# Minibinder variants against a Thermoproteota mitotic inducer protein phosphatase

The target is a mitotic inducer protein phosphatase from Thermoproteota, possibly a single domain of it.

Target sequence: MGGKHGKYVYVKRGDGWYVKVRVFKNRPQDSPEKYLVVGPKRREAPITFQVLEEEDLPEEARRALYLV

Starting binder, 77 residues: DNRAVKRQFLRMFRNLKRKLDRAGGSKARKIRILRRYKRMFQRNARYYKRLGMRRGARYQRALIEFVDSLLDEVDDD

The target site combines a strand surface, including Tyr8, Tyr10, Lys20 and Arg22, with a loop carrying Arg42 and Glu44 through Phe49. The binder starts with helix 3 lying across both, while helix 1 touches target His5, Ile47 and Thr48. All structures and binding effects here are computed, not measured.

## F9P and L20R

The binder bearing F9P and L20R is predicted to underperform the starting design. Binder Phe9 originally rests against target Ile47 and Thr48, while Leu20 only grazes target His5. The variant has no reliable pose. Proline may disrupt helix 1, but the two effects cannot be separated, and neither mutation is kept.

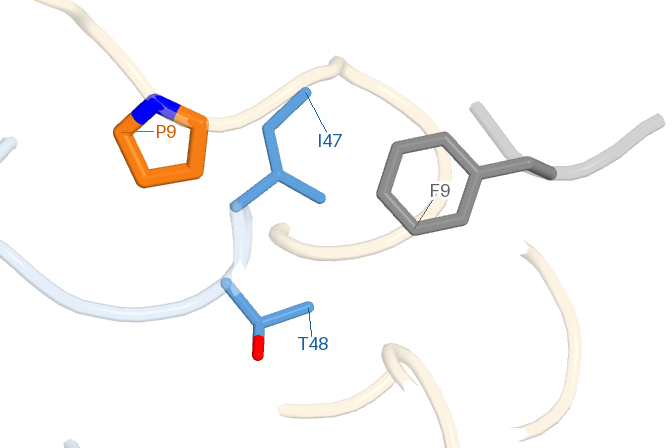
F9P laid onto the earlier pose, with the old side chain gray, the new one orange and target Ile47 and Thr48 blue. Only one of the repeated predictions is pictured each time, with dashes for its possible hydrogen bonds; the description keeps to bonds found in a majority of the models.

## F13V

The predicted effect of F13V is to weaken binding. Binder Phe13, in helix 1, leans on target Thr48. A smaller valine may leave a gap in this setting, although the variant's placement is too uncertain to tell. The starting design stays.

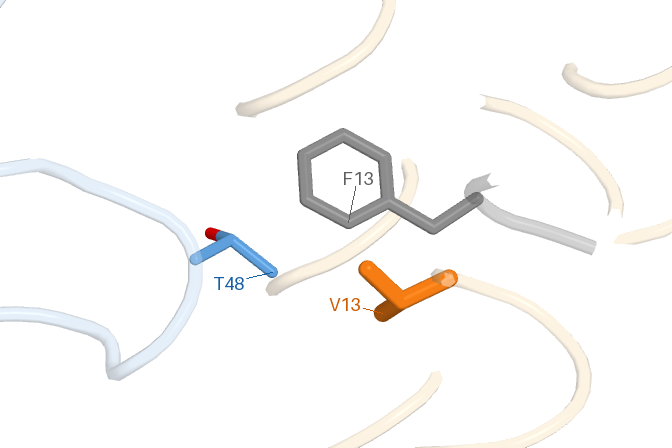
F13V beside target Thr48.

## A62D

Variant A62D behaves as an improved binder in the prediction. In helix 3, binder Ala62 touches target Pro46 and Thr48 and hydrogen-bonds to Thr48 through its backbone, whereas Asp62 retains only the Pro46 contact.

The pose shifts: binder Glu73 gains a hydrogen bond to the target Tyr8 backbone, binder Asp77 replaces Asp21 and Leu70 at target His5, and binder Tyr59 leaves target Ile47. The benefit may come from this repositioning. A62D is carried forward.

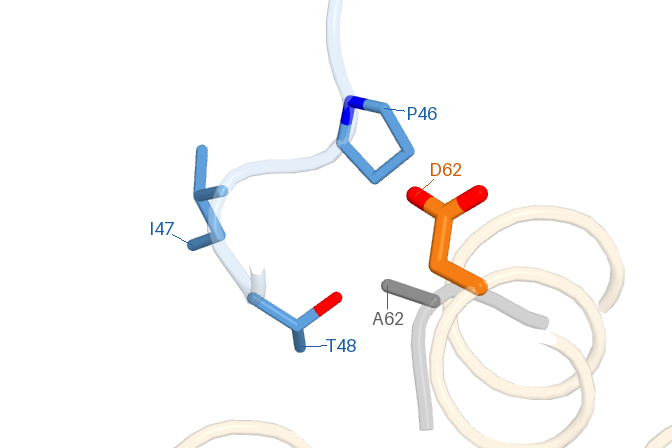
A62D with target Pro46, Ile47 and Thr48.

## E65G

The E65G variant is expected to bind much less tightly than the best design so far. Binder Glu65 forms salt bridges with target Lys20 and Arg42, hydrogen-bonds to Tyr10 and lies against Tyr10 and Phe49. No dependable pose emerges with glycine, which has no side chain for these contacts and may also loosen helix 3. Glu65 stays.

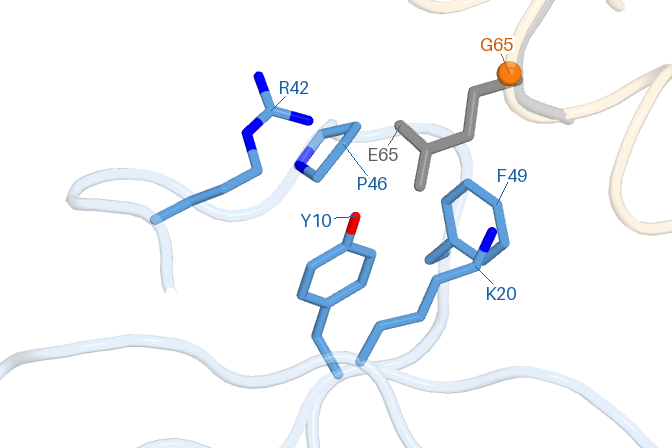
E65G among target Tyr10, Lys20, Arg42 and Phe49.

## E65D

The binder bearing E65D is predicted to fall short of the best design so far. Aspartate preserves the contacts with target Lys20 and Phe49 and the hydrogen bond to Tyr10, but loses the Arg42 salt bridge and the Tyr10 packing. Binder Asp77 also stops packing against target His5. With the charge unchanged, the shorter reach is the likely problem, and the mutation is dropped.

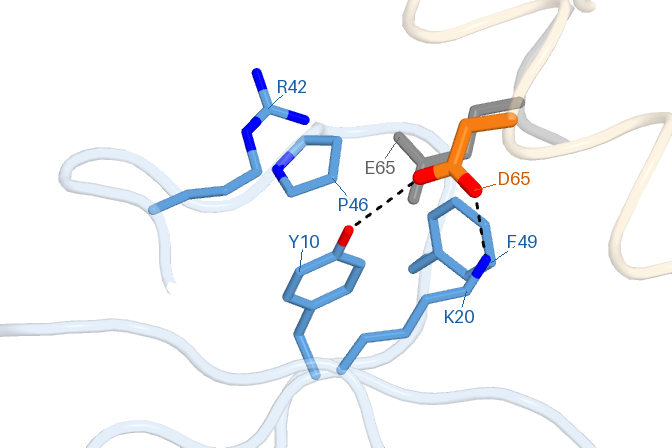
E65D among target Tyr10, Lys20, Arg42 and Phe49.

## F66L

What F66L does to predicted binding is strengthen it. Binder Leu66 touches target Thr48 and Phe49, just as phenylalanine does. Nearby, binder Tyr59 returns to target Ile47, and binder Asp62 gains two hydrogen bonds, one to the Ile47 backbone and one from its own backbone to Thr48. The smaller side chain may let helix 3 settle closer to the loop. F66L is kept.

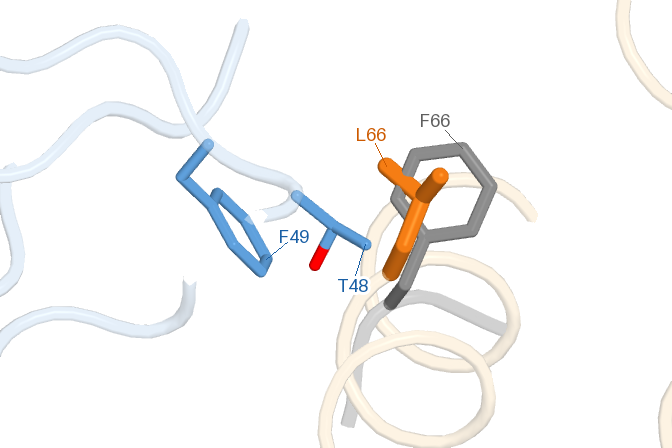
F66L beside target Thr48 and Phe49.

## F9V

Variant F9V is modelled as an improved binder. Binder Val9 keeps phenylalanine's contact with target Ile47 but gives up Thr48, as does binder Phe13. In exchange, binder Lys6 reaches Ile47 and binder Arg55 forms a salt bridge with target Glu44. Less bulk on helix 1 plausibly suits the loop, and F9V joins the design.

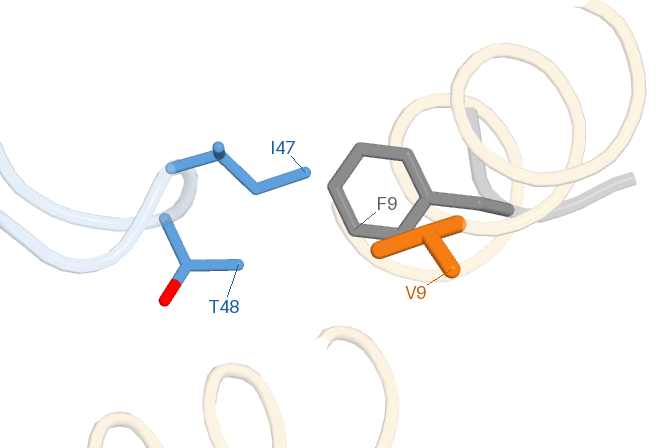
F9V beside target Ile47 and Thr48.

## D62H and S69Y

The variant with D62H and S69Y is expected to bind far less tightly than the best design so far. It replaces binder Asp62, which hydrogen-bonds to the target loop, and binder Ser69, which sits against target Tyr8 and Phe49 and hydrogen-bonds to Lys20. Either new ring could crowd the interface, but no trustworthy pose is available to check. Both mutations are discarded.

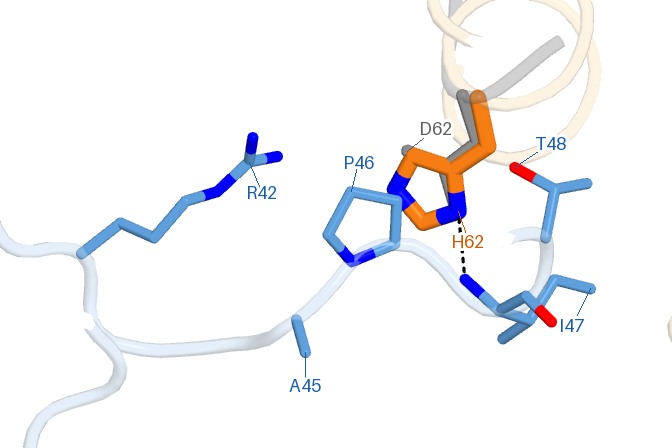
D62H with target Arg42 and Ala45 through Thr48.

## S69M and D72I

The binder bearing S69M and D72I is computed to underperform the best design so far. Binder Met69 contacts target Tyr8, Lys20 and Phe49 but lacks serine's hydrogen bond to Lys20. Binder Ile72 likewise touches Tyr8 without aspartate's hydrogen bond, and the bridge from binder Arg55 to target Glu44 disappears. Nonpolar contact seems not to repay the lost polar bonds, and neither mutation is kept.

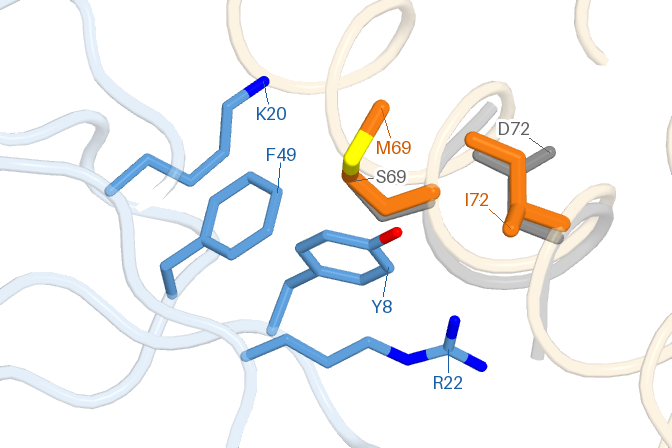
S69M and D72I with target Tyr8, Lys20, Arg22 and Phe49.

## E65T

What E65T does to modelled binding is weaken it sharply. Binder Thr65 retains only target Phe49, losing glutamate's links to Tyr10, Lys20 and Arg42, probably because it is short and uncharged. Hydrogen bonds from binder Asp72 to target Tyr8 and from binder Asp77 to target His5 also go, although binder Arg58 now touches target Glu44. Glu65 is retained.

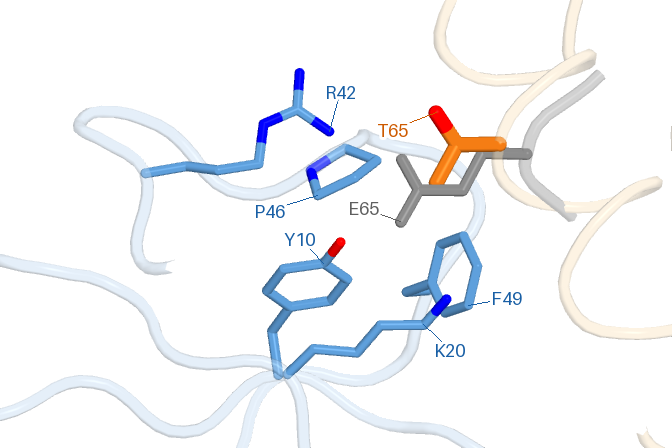
E65T among target Tyr10, Lys20, Arg42 and Phe49.

## D1S and L63G

The variant with D1S and L63G behaves as an improved binder in the prediction. Binder position 1 has no lasting target contact with either residue, and Gly63 only brushes target Thr48, where leucine makes full contact. Binder Asp62 gains packing against target Ile47, while binder Asp77 loses its hydrogen bond to target His5. Removing leucine may make room for the loop, but neither mutation is tested alone. Both are carried forward.

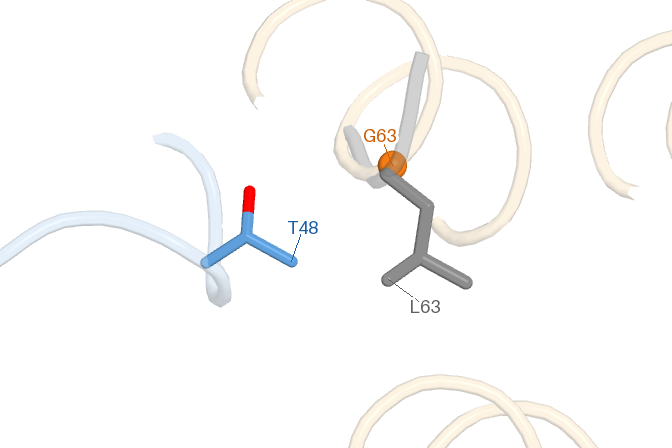
L63G beside target Thr48.

## V74I

The V74I variant is expected to bind about as well as the best design so far. Neither valine nor isoleucine at this helix 3 position engages the target consistently, which may be why the extra carbon matters little. Binder Val74 stays.

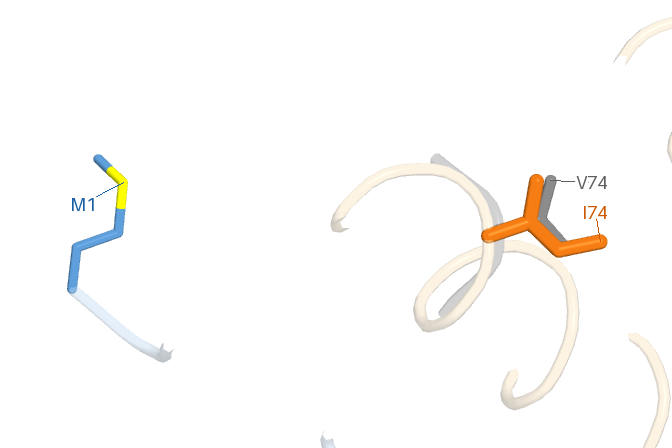
V74I with target Met1.

## F13V and R58K

The binder bearing F13V and R58K is predicted to outperform the best design so far. Binder Val13 rests on target Thr48, which Phe13 by now only skims. Binder Lys58 turns arginine's glancing contact with target Glu44 into a salt bridge, and binder Asp77 gains packing and a hydrogen bond at target His5.

F13V alone is unfavorable in the starting design, so either the intervening mutations change what fits there or R58K offsets its cost. Both mutations are kept.

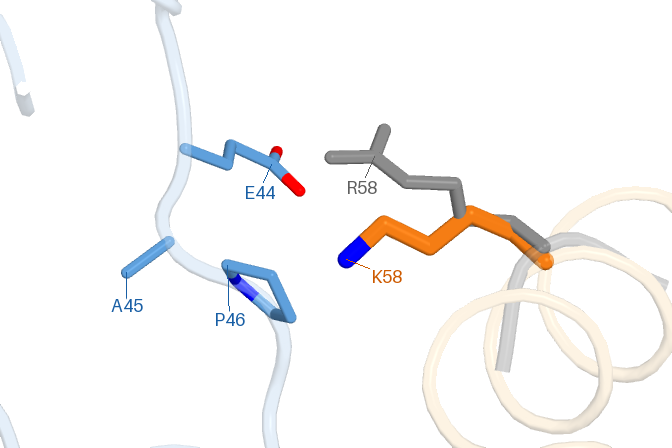
R58K with target Glu44, Ala45 and Pro46.

## R55K and S69V

The computed effect of R55K with S69V is to weaken binding. Binder position 55 now has no stable target contact as either arginine or lysine. Binder Val69 still meets target Tyr8 and Phe49 but cannot make serine's hydrogen bond to Lys20. Binder Val13, Asp72 and Glu73 lose packing against target Thr48, Tyr8 and Gly6, respectively. S69V is the likelier cause, though it is not isolated, and the pair is dropped.

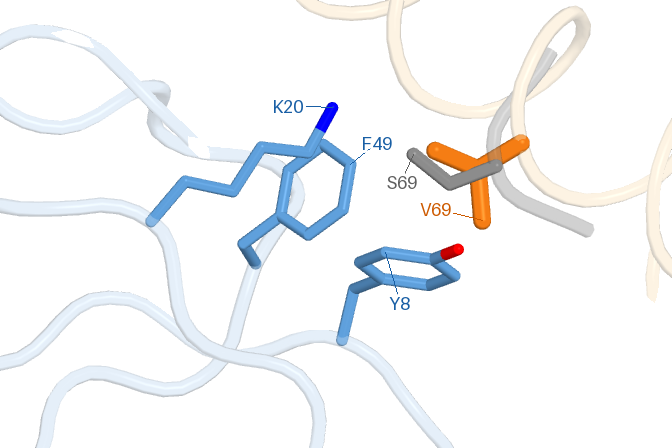
S69V among target Tyr8, Lys20 and Phe49.

## S69I

Variant S69I is modelled as a severely compromised binder. Isoleucine keeps serine's contacts with target Tyr8 and Phe49 but forfeits the Lys20 hydrogen bond. Binder Asp72 comes off Tyr8, and binder Glu73 loses both target Gly6 and its bond to the Tyr8 backbone. The branched side chain may push this end of helix 3 away from the strand. Ser69 stays.

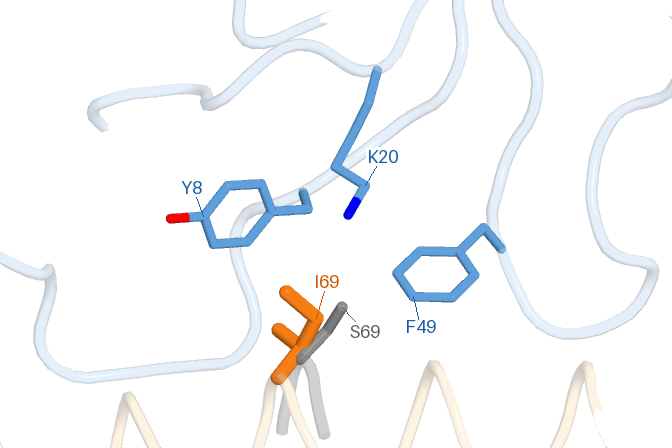
S69I among target Tyr8, Lys20 and Phe49.

## S69E

The S69E variant is expected to bind less tightly than the best design so far. Binder Glu69 replaces serine's hydrogen bond to target Lys20 with a salt bridge and still touches Tyr8 and Phe49. Binder Lys17 and Asp21 pick up target His5, but binder Asp72 and Glu73 lose their hold on Tyr8. Even a complementary charge apparently cannot offset the added bulk, and the mutation is not kept.

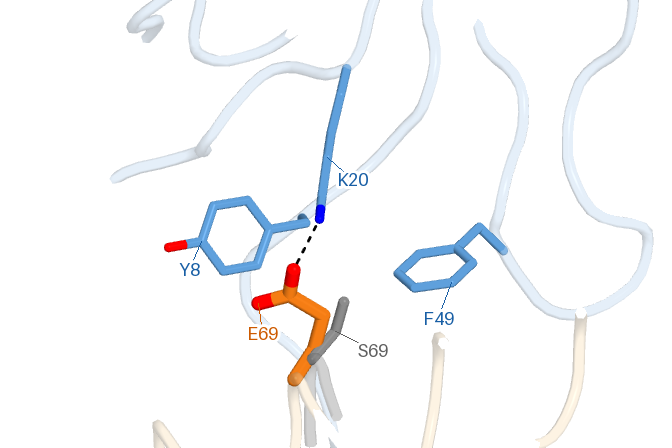
S69E among target Tyr8, Lys20 and Phe49.

## D1S, F9V, F13V, R58K, A62D, L63G and F66L combined

The overall best design carries these seven mutations. It is predicted to bind far better than the starting design, and its interface is modelled with confidence.

Final sequence: SNRAVKRQVLRMVRNLKRKLDRAGGSKARKIRILRRYKRMFQRNARYYKRLGMRRGAKYQRDGIELVDSLLDEVDDD

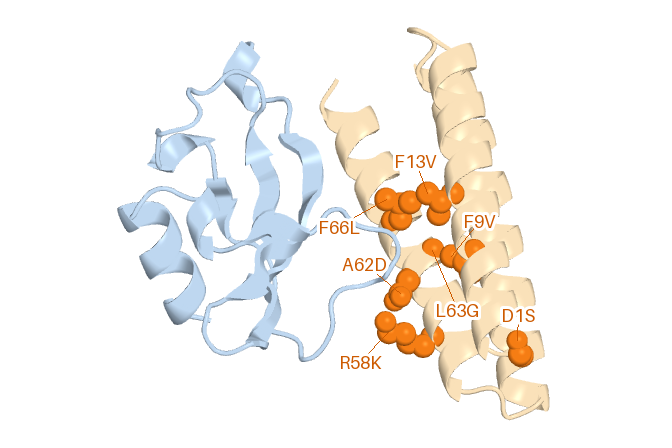
The whole final complex, with the target pale blue, the binder pale orange and side chains that differ from the start as orange spheres.

## What this target wants from a binder

The predictions favor a helix 3 anchored by Glu65 and Ser69. Glutamate appears to supply both the charge and the length to reach target Tyr10, Lys20 and Arg42 together. Serine fits against target Tyr8 and Phe49 while bonding to Lys20. Further along, binder Asp72, Glu73, Asp76 and Asp77 cover target His5 through Tyr8 and Arg22.

Around target Pro46 to Phe49, the predictions favor binder Asp62 and modest hydrophobic side chains, with Val9 and Leu66 each preferred to phenylalanine. Binder Lys6, Leu10 and Tyr59 complete the packing around target Ile47. Binder Val13, Gly63 and Lys58, the last paired with target Glu44, also belong to the favored design, though their support comes only from double mutations.

The changes to avoid, by these predictions, are shortening binder position 65, enlarging position 69 and, more tentatively, placing proline within helix 1.